Mutations in a minibinder modelled against ribosomal protein bS16c

A tyrosine, with a ring for nonpolar contact and a hydroxyl for hydrogen bonding, stood out on the largely helical site of the target, small ribosomal subunit protein bS16c. The starting design was a 70-residue minibinder that faced this site with two helices.

Target sequence: MVKLRLKRCGRKQRAVYRIVAIDVRSRREGRDLQKVGFYDPIKSQTYLNVPAILDFLEKGAQPTETVYDILKRAEVFKEFRLNQTKFN

Starting binder sequence: SDKRTEMVFEIIGLMIEIRKKAKGESEEERKKRIRVMRRVRNLGLKAYRNGDEDAFLKAKSLALDYLKNN

Folding the sequences together gives this model.
């Protein structure tokens, strides 16, 4: 079974997160199958590898609760982001 | 643009909701879910790569129809 999960990176006070696909059946190495995103809560920046995320979801990957919340917040924040768009 | 990003986030959210319907499903429901999910993924990717609003609306309609009936 493949999950989409966060991996915390960076310093204790400068945490950033990678969103990774991981096979939870592989307990030996815990190697990530693929990095599919990046979330910096301090800078309010989210990057998604959209084709990879859609692929994994189609194949039955399960987001962890934390990844699910981040993706839900991104959807909820679309109007918020549009209102904060400066010059285009 | 922001429109492309909005389309993708909505499709991702819908796919997550469809995946939640796997709990307790019959084998026939599982086959339908997998088929719908593949169609939604293909249309979502087309919408994302090309800014194709028609593909987005089709993907959204398919996903909402599945969620309504299951």
């Amino acid at each position: 079974m493949v999950k989409l999960r966060l991996k915390r990176c960076g310093r204790k006070q400068r945490a950033v997160y990678r969103i990774v696909a991981i096979d939870v059946r592989s307990r030996r190495e815990g190697r990530d199958l693929q990095k599919v995103g990046f979330y910096d809560p301090i800078k309010s920046q989210t990057y998604l590898n959209v084709p990879a995320i859609l692929d994994f979801l189609e194949k039955g990957a399960q987001p962890t609760e934390t990844v699910y919340d981040i993706l839900k917040r991104a959807e909820v924040f679309k109007e918020f982001r549009l209102n904060q768009t400066k010059f285009n | 643009s922001d429109k492309r990003t909005e389309m993708v986030f909505e499709i991702i959210g819908l796919m997550i909701e469809i995946r939640k319907k796997a709990k307790g499903e019959s084998e026939e429901e599982r086959k339908k879910r997998i088929r719908v999910m593949r169609r939604v993924r293909n249309l979502g990717l087309k919408a994302y790569r090309n800014g194709d609003e028609d593909a987005f609306l089709k993907a959204k309609s398919l996903a909402l129809d599945y969620l309504k009936n299951n």

All structures and effects on binding described here were computed, and none was measured at the bench. Each mutant was compared with the parent sequence, meaning the best design up to that point. Mutations always refer to the binder.

In the starting model, the binder's first helix ran along the target's nonpolar L48, V50, I53, L57 and L71, and its E17 and K20 formed hydrogen bonds with the tyrosine, Y68. The second helix covered the target's P51 and L54 and formed salt bridges with its D55 and E58.

E6D, in the first helix, left predicted binding unchanged. The glutamate had rested against the target's K78, whereas aspartate, one carbon shorter, found no lasting partner. The binder also shifted, and its F9 lost contact with the target's E75. The K78 contact therefore seemed dispensable, and E6 was retained.

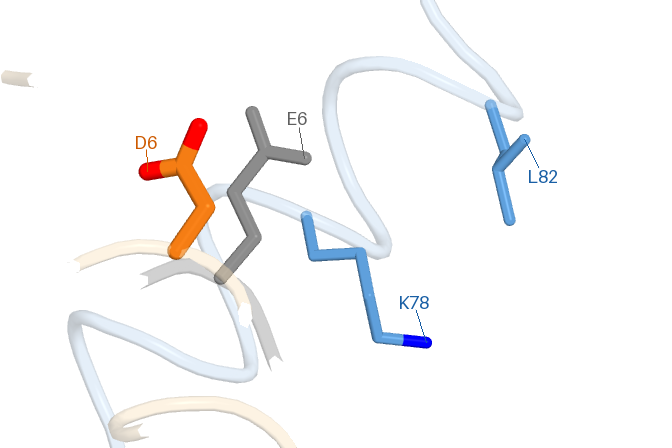
E6D near the target's K78 and L82, with the old side chain in gray, the new one in orange and target residues in blue. Throughout, dashed lines are the polar contacts of just the one model drawn; the discussion ignores those that don't recur across predictions.

With F9N, predicted affinity stayed about the same. The phenylalanine in the first helix had lain against the target's L48, A74 and E75, while the small, polar asparagine only grazed L71, A74 and E75. That a whole aromatic ring could be removed without penalty suggested that it contributed little on balance. The mutation was not kept.

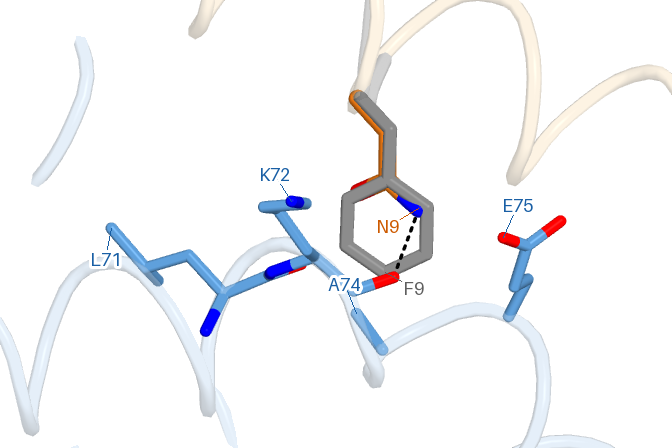
F9N beside the target's L71, K72, A74 and E75, with the old binder superimposed on the new pose.

F9L improved predicted binding. Leucine preserved the contacts with the target's A74 and E75 but did not reach L48, so the gain did not come from additional partners. A plausible reading was that leucine supplied the nonpolar surface that asparagine lacked while fitting more easily than a rigid ring. This mutant became the parent sequence.

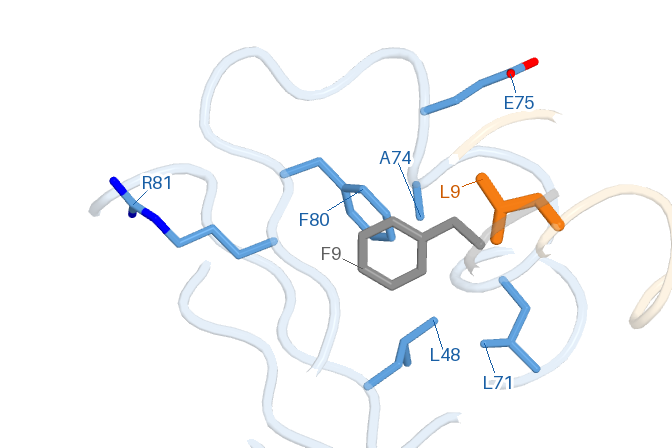
F9L among the target's L48, L71, A74, E75, F80 and R81.

T5M had no appreciable effect on predicted affinity. Threonine, near the start of the first helix, had made no consistent contact with the target, and the longer methionine merely brushed the target's L48. Elsewhere, the binder's Y48 lost contact with the target's P51. The added nonpolar surface apparently found little to cover, and T5 stayed.

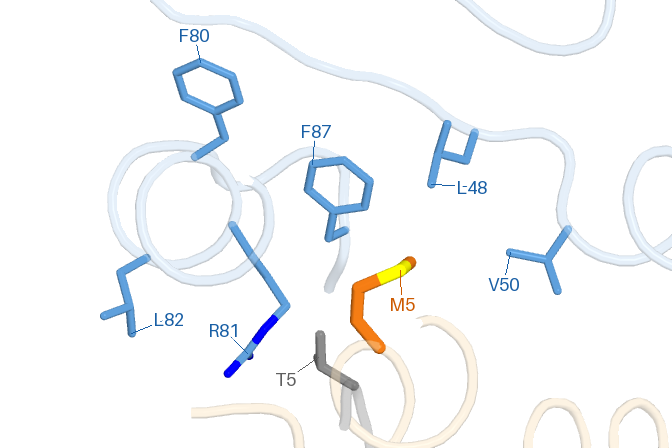
T5M with the target's L48, V50, F80, R81, L82 and F87.

Predicted affinity increased greatly with G13L. Glycine, having no side chain, had made no lasting contact from the middle of the first helix. Leucine nestled among the target's Y68, L71, K72 and E75, and the binder's L9 now reached L71 too. Lysine and glutamate carry nonpolar carbons below their charged tips, so these residues could line a hydrophobic hollow together with the tyrosine and leucine. Filling it probably explained the gain, perhaps aided by leucine's greater preference for helices. G13L joined F9L in the parent sequence.

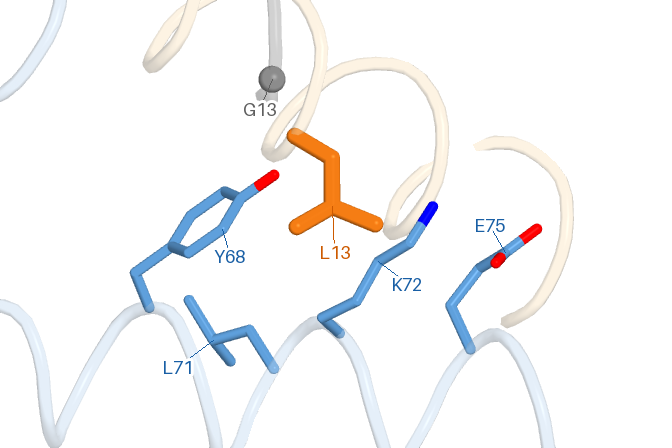
G13L among the target's Y68, L71, K72 and E75.

The D2I mutant showed no real change in predicted binding. Aspartate, at the binder's amino terminus, had touched the target's L82, but isoleucine made no persistent contact. A nonpolar neighbour was evidently not enough to hold a hydrophobic side chain there, possibly because helix ends tend to be mobile. D2 was retained.

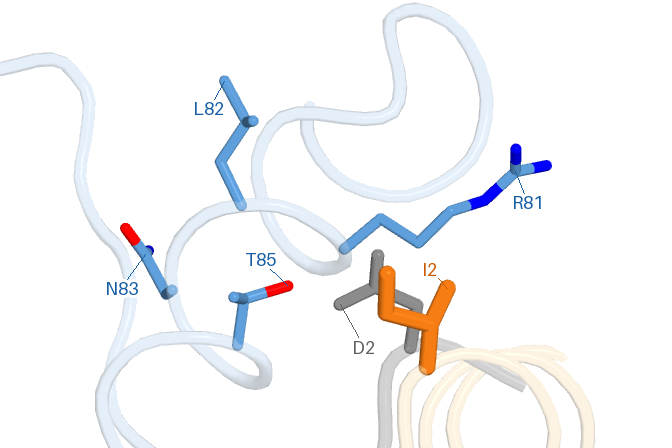
D2I near the target's R81, L82, N83 and T85.

Together, T5M and V8A improved predicted binding. In this parent sequence T5 touched the target's F80, and methionine extended the contact to V50 and L82, a nonpolar group suited to its flexible side chain. One helical turn away, alanine kept the contact that valine had made with the target's V50. The binder's L9 exchanged the target's L71 for L48, and its R19 lost contact with the target's Q62.

The smaller alanine may have made room for methionine. However, V8A was never tried alone, and the earlier, neutral T5M mutant lacked L13, so neither mutation could be credited separately. Both were carried forward.

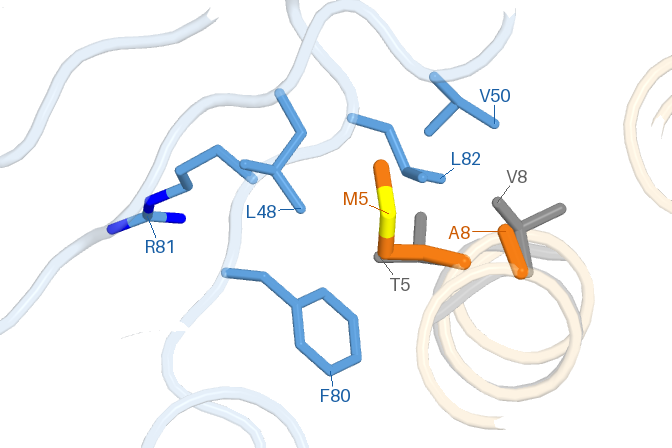
T5M and V8A beside the target's L48, V50, F80, R81 and L82.

Predicted binding was unchanged by E17D. Glutamate in the first helix had formed a hydrogen bond with the target's Y68, whereas the shorter aspartate made only glancing contact with it. The bond appeared to be worth little, as is common where water can replace either partner. The parent sequence kept E17.

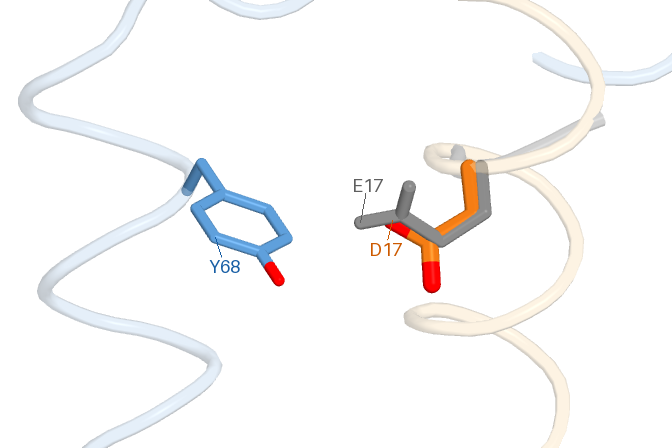
E17D next to the target's Y68.

R41K, in the second helix, also left predicted affinity level. Arginine had lain across the target's L54 and E58 and formed salt bridges with D55 and E58. Lysine kept the positive charge and the contacts with L54 and E58, but lost the bridges. Their precise geometry thus seemed unimportant, although the need for the charge itself was not tested. R41 remained.

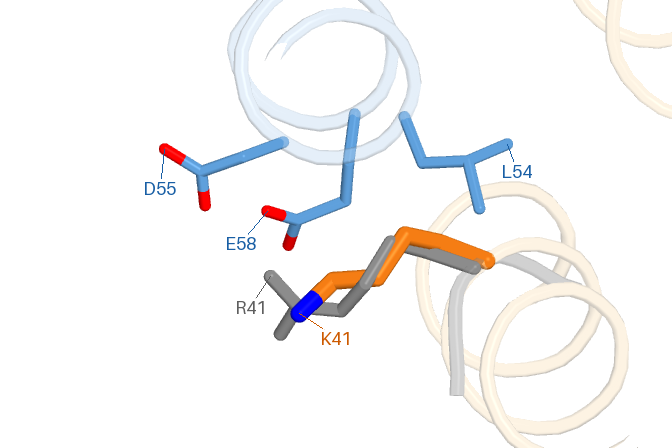
R41K with the target's L54, D55 and E58.

Y48W neither increased nor decreased predicted affinity. The tyrosine in the binder's second helix had covered the target's V50 and P51 and made a hydrogen bond to Q84. Tryptophan covered the same residues without that bond. Either aromatic ring appeared adequate for this nonpolar patch, and the tyrosine was kept.

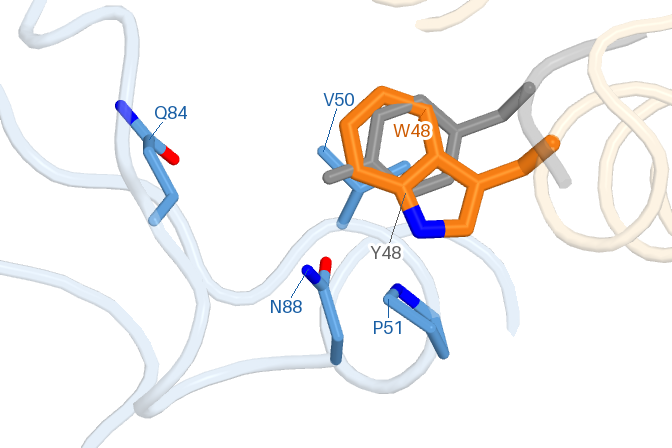
The binder's Y48W mutation near the target's V50, P51, Q84 and N88.

I11Y sharply reduced predicted binding. Both isoleucine and tyrosine made only marginal contact with the target's L54 from the first helix, so the interface contacts did not explain the loss. The bulkier, more polar side chain might have disturbed packing within the binder itself. The mutant was discarded.

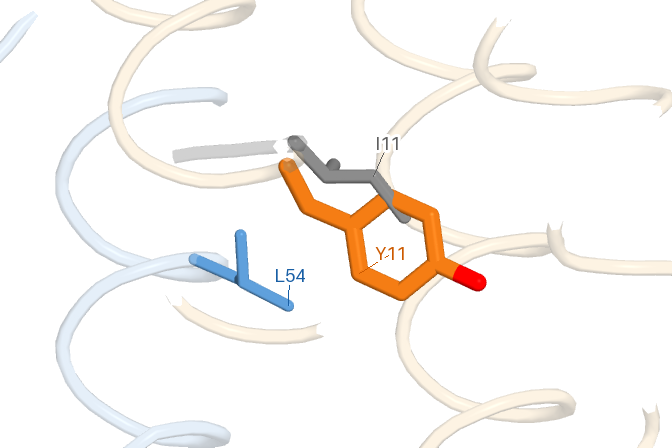
I11Y near the target's L54.

With L13G, predicted affinity decreased steeply. Restoring glycine removed the contacts with the target's Y68, L71, K72 and E75. The effect spread along the first helix, where M5 lost the target's F80 and L82, and E6 also lost F80. This mirrored the earlier gain and suggested that L13 both filled its own site and helped seat the start of the helix. Leucine was retained.

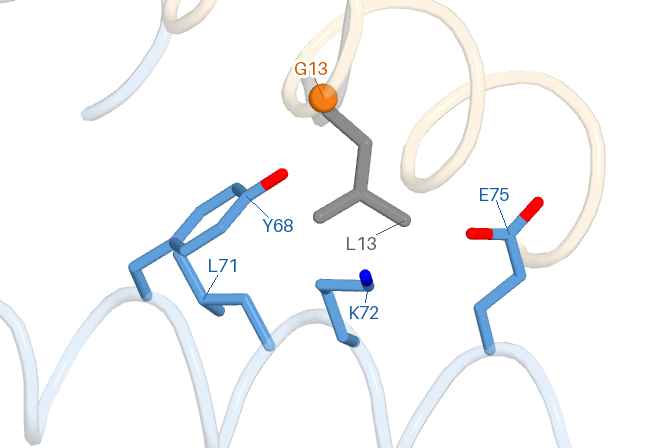
L13G among the target's Y68, L71, K72 and E75.

Predicted binding was essentially the same after R19E. Arginine, late in the first helix, had rested on the target's loop residue G60 and donated a hydrogen bond to its backbone. Glutamate still touched G60 but lacked the bond. Tolerance of a full charge reversal implied that the loop placed few demands on this position, and R19 stayed.

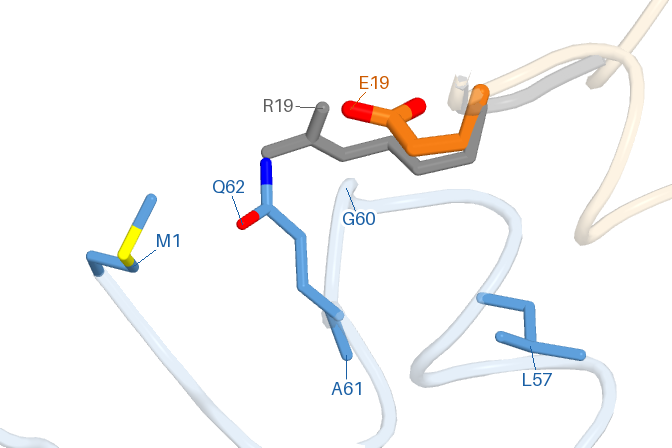
R19E with the target's M1, L57, G60, A61 and Q62.

M37I made little difference to predicted affinity. Methionine and isoleucine both leaned on the target's E58 from the second helix. Elsewhere, the binder's E10 came against the target's E75, and its R41 lost the salt bridge to E58. Either nonpolar shape seemed acceptable at position 37, and the mutation was not adopted.

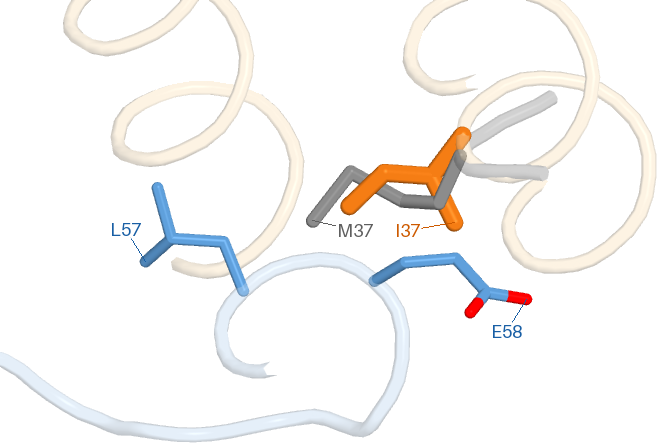
M37I beside the target's L57 and E58.

The neighbouring mutation R38N left predicted binding unchanged. Arginine had both touched the target's E58 and formed a salt bridge with it, while neutral asparagine kept only the contact. The binder's L9 also regained the target's L71. As at position 41, an individual salt bridge to this acidic patch appeared expendable. R38 was kept.

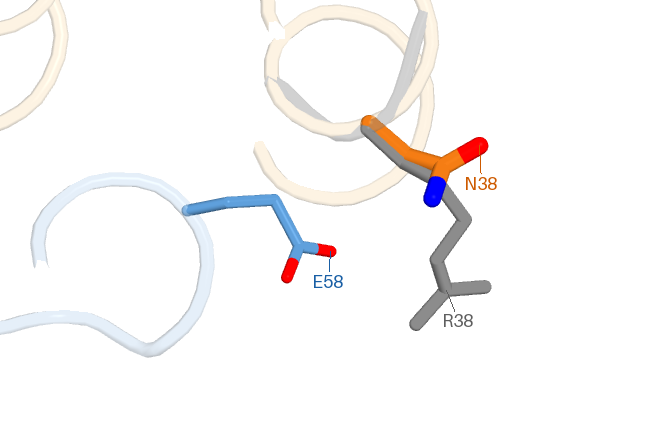
R38N next to the target's E58.

Combining L9F and K20L greatly reduced predicted binding. In the parent sequence, L9 had sat among the target's L48, A74, E75 and F80, and K20 had only skimmed Y68. The mutant could not be placed reliably on the target, so its contacts could not be read. The ring may have crowded an interface that now included M5 and L13, consistent with the earlier preference for leucine. Yet the starting design had accommodated F9, and K20L was never tried alone, so the cause remained unresolved. Neither mutation was kept.

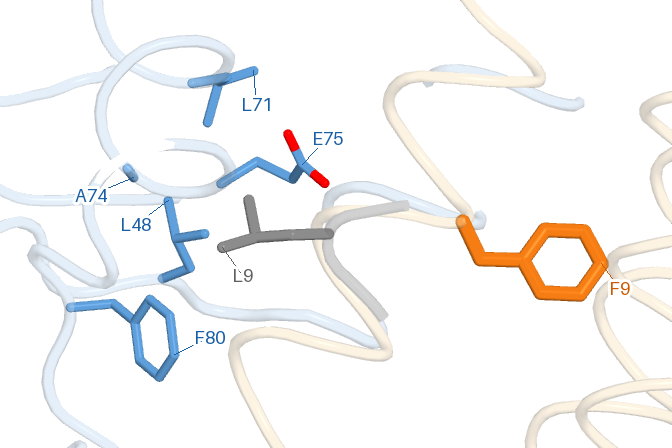
L9F among the target's L48, L71, A74, E75 and F80, with the mutant superimposed on the parent sequence's pose.

For E6L, predicted affinity was unchanged. Glutamate had contacted the target's K78 and F80, and leucine kept both and added E75. With aspartate also tolerated earlier, position 6 seemed fairly indifferent to length and charge, and the extra nonpolar contact brought no benefit. E6 was retained.

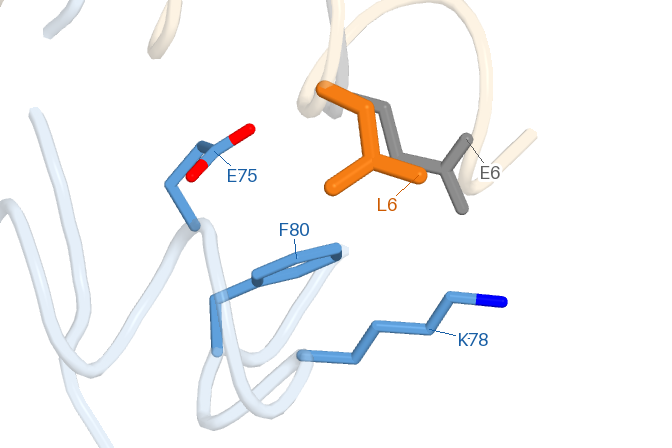
E6L beside the target's E75, K78 and F80.

The best design overall carried T5M, V8A, F9L and G13L, all in the first helix. Its predicted binding was greatly improved over the starting design, and its interface was modelled with confidence.

Final binder sequence: SDKRMEMALEIILLMIEIRKKAKGESEEERKKRIRVMRRVRNLGLKAYRNGDEDAFLKAKSLALDYLKNN

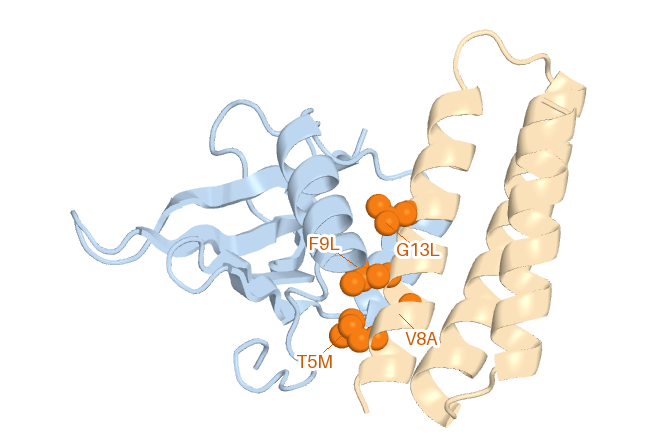
The final complex, with the target in pale blue, the binder in pale orange and the side chains that differ from the start as orange spheres.

The predictions favored, above all, a well-fitted nonpolar face on the binder's first helix. The clearest preference was for leucine rather than glycine at position 13, among the target's Y68, L71, K72 and E75. Leucine was also preferred at position 9, against the target's L48, A74, E75 and F80, and methionine at 5 paired with alanine at 8 suited the region of the target's V50, F80 and L82. The binder's I12, M15, I16 and L45 supplied further nonpolar contacts, mainly with the target's I53, L54 and L57, but were never varied.

The predictions were permissive at binder positions 2, 6, 17, 19, 37, 38, 41 and 48, where the mutations tried brought no gain and individual hydrogen bonds or salt bridges could be lost without evident cost. They argued against glycine at 13, tyrosine at 11, and phenylalanine at 9 combined with leucine at 20.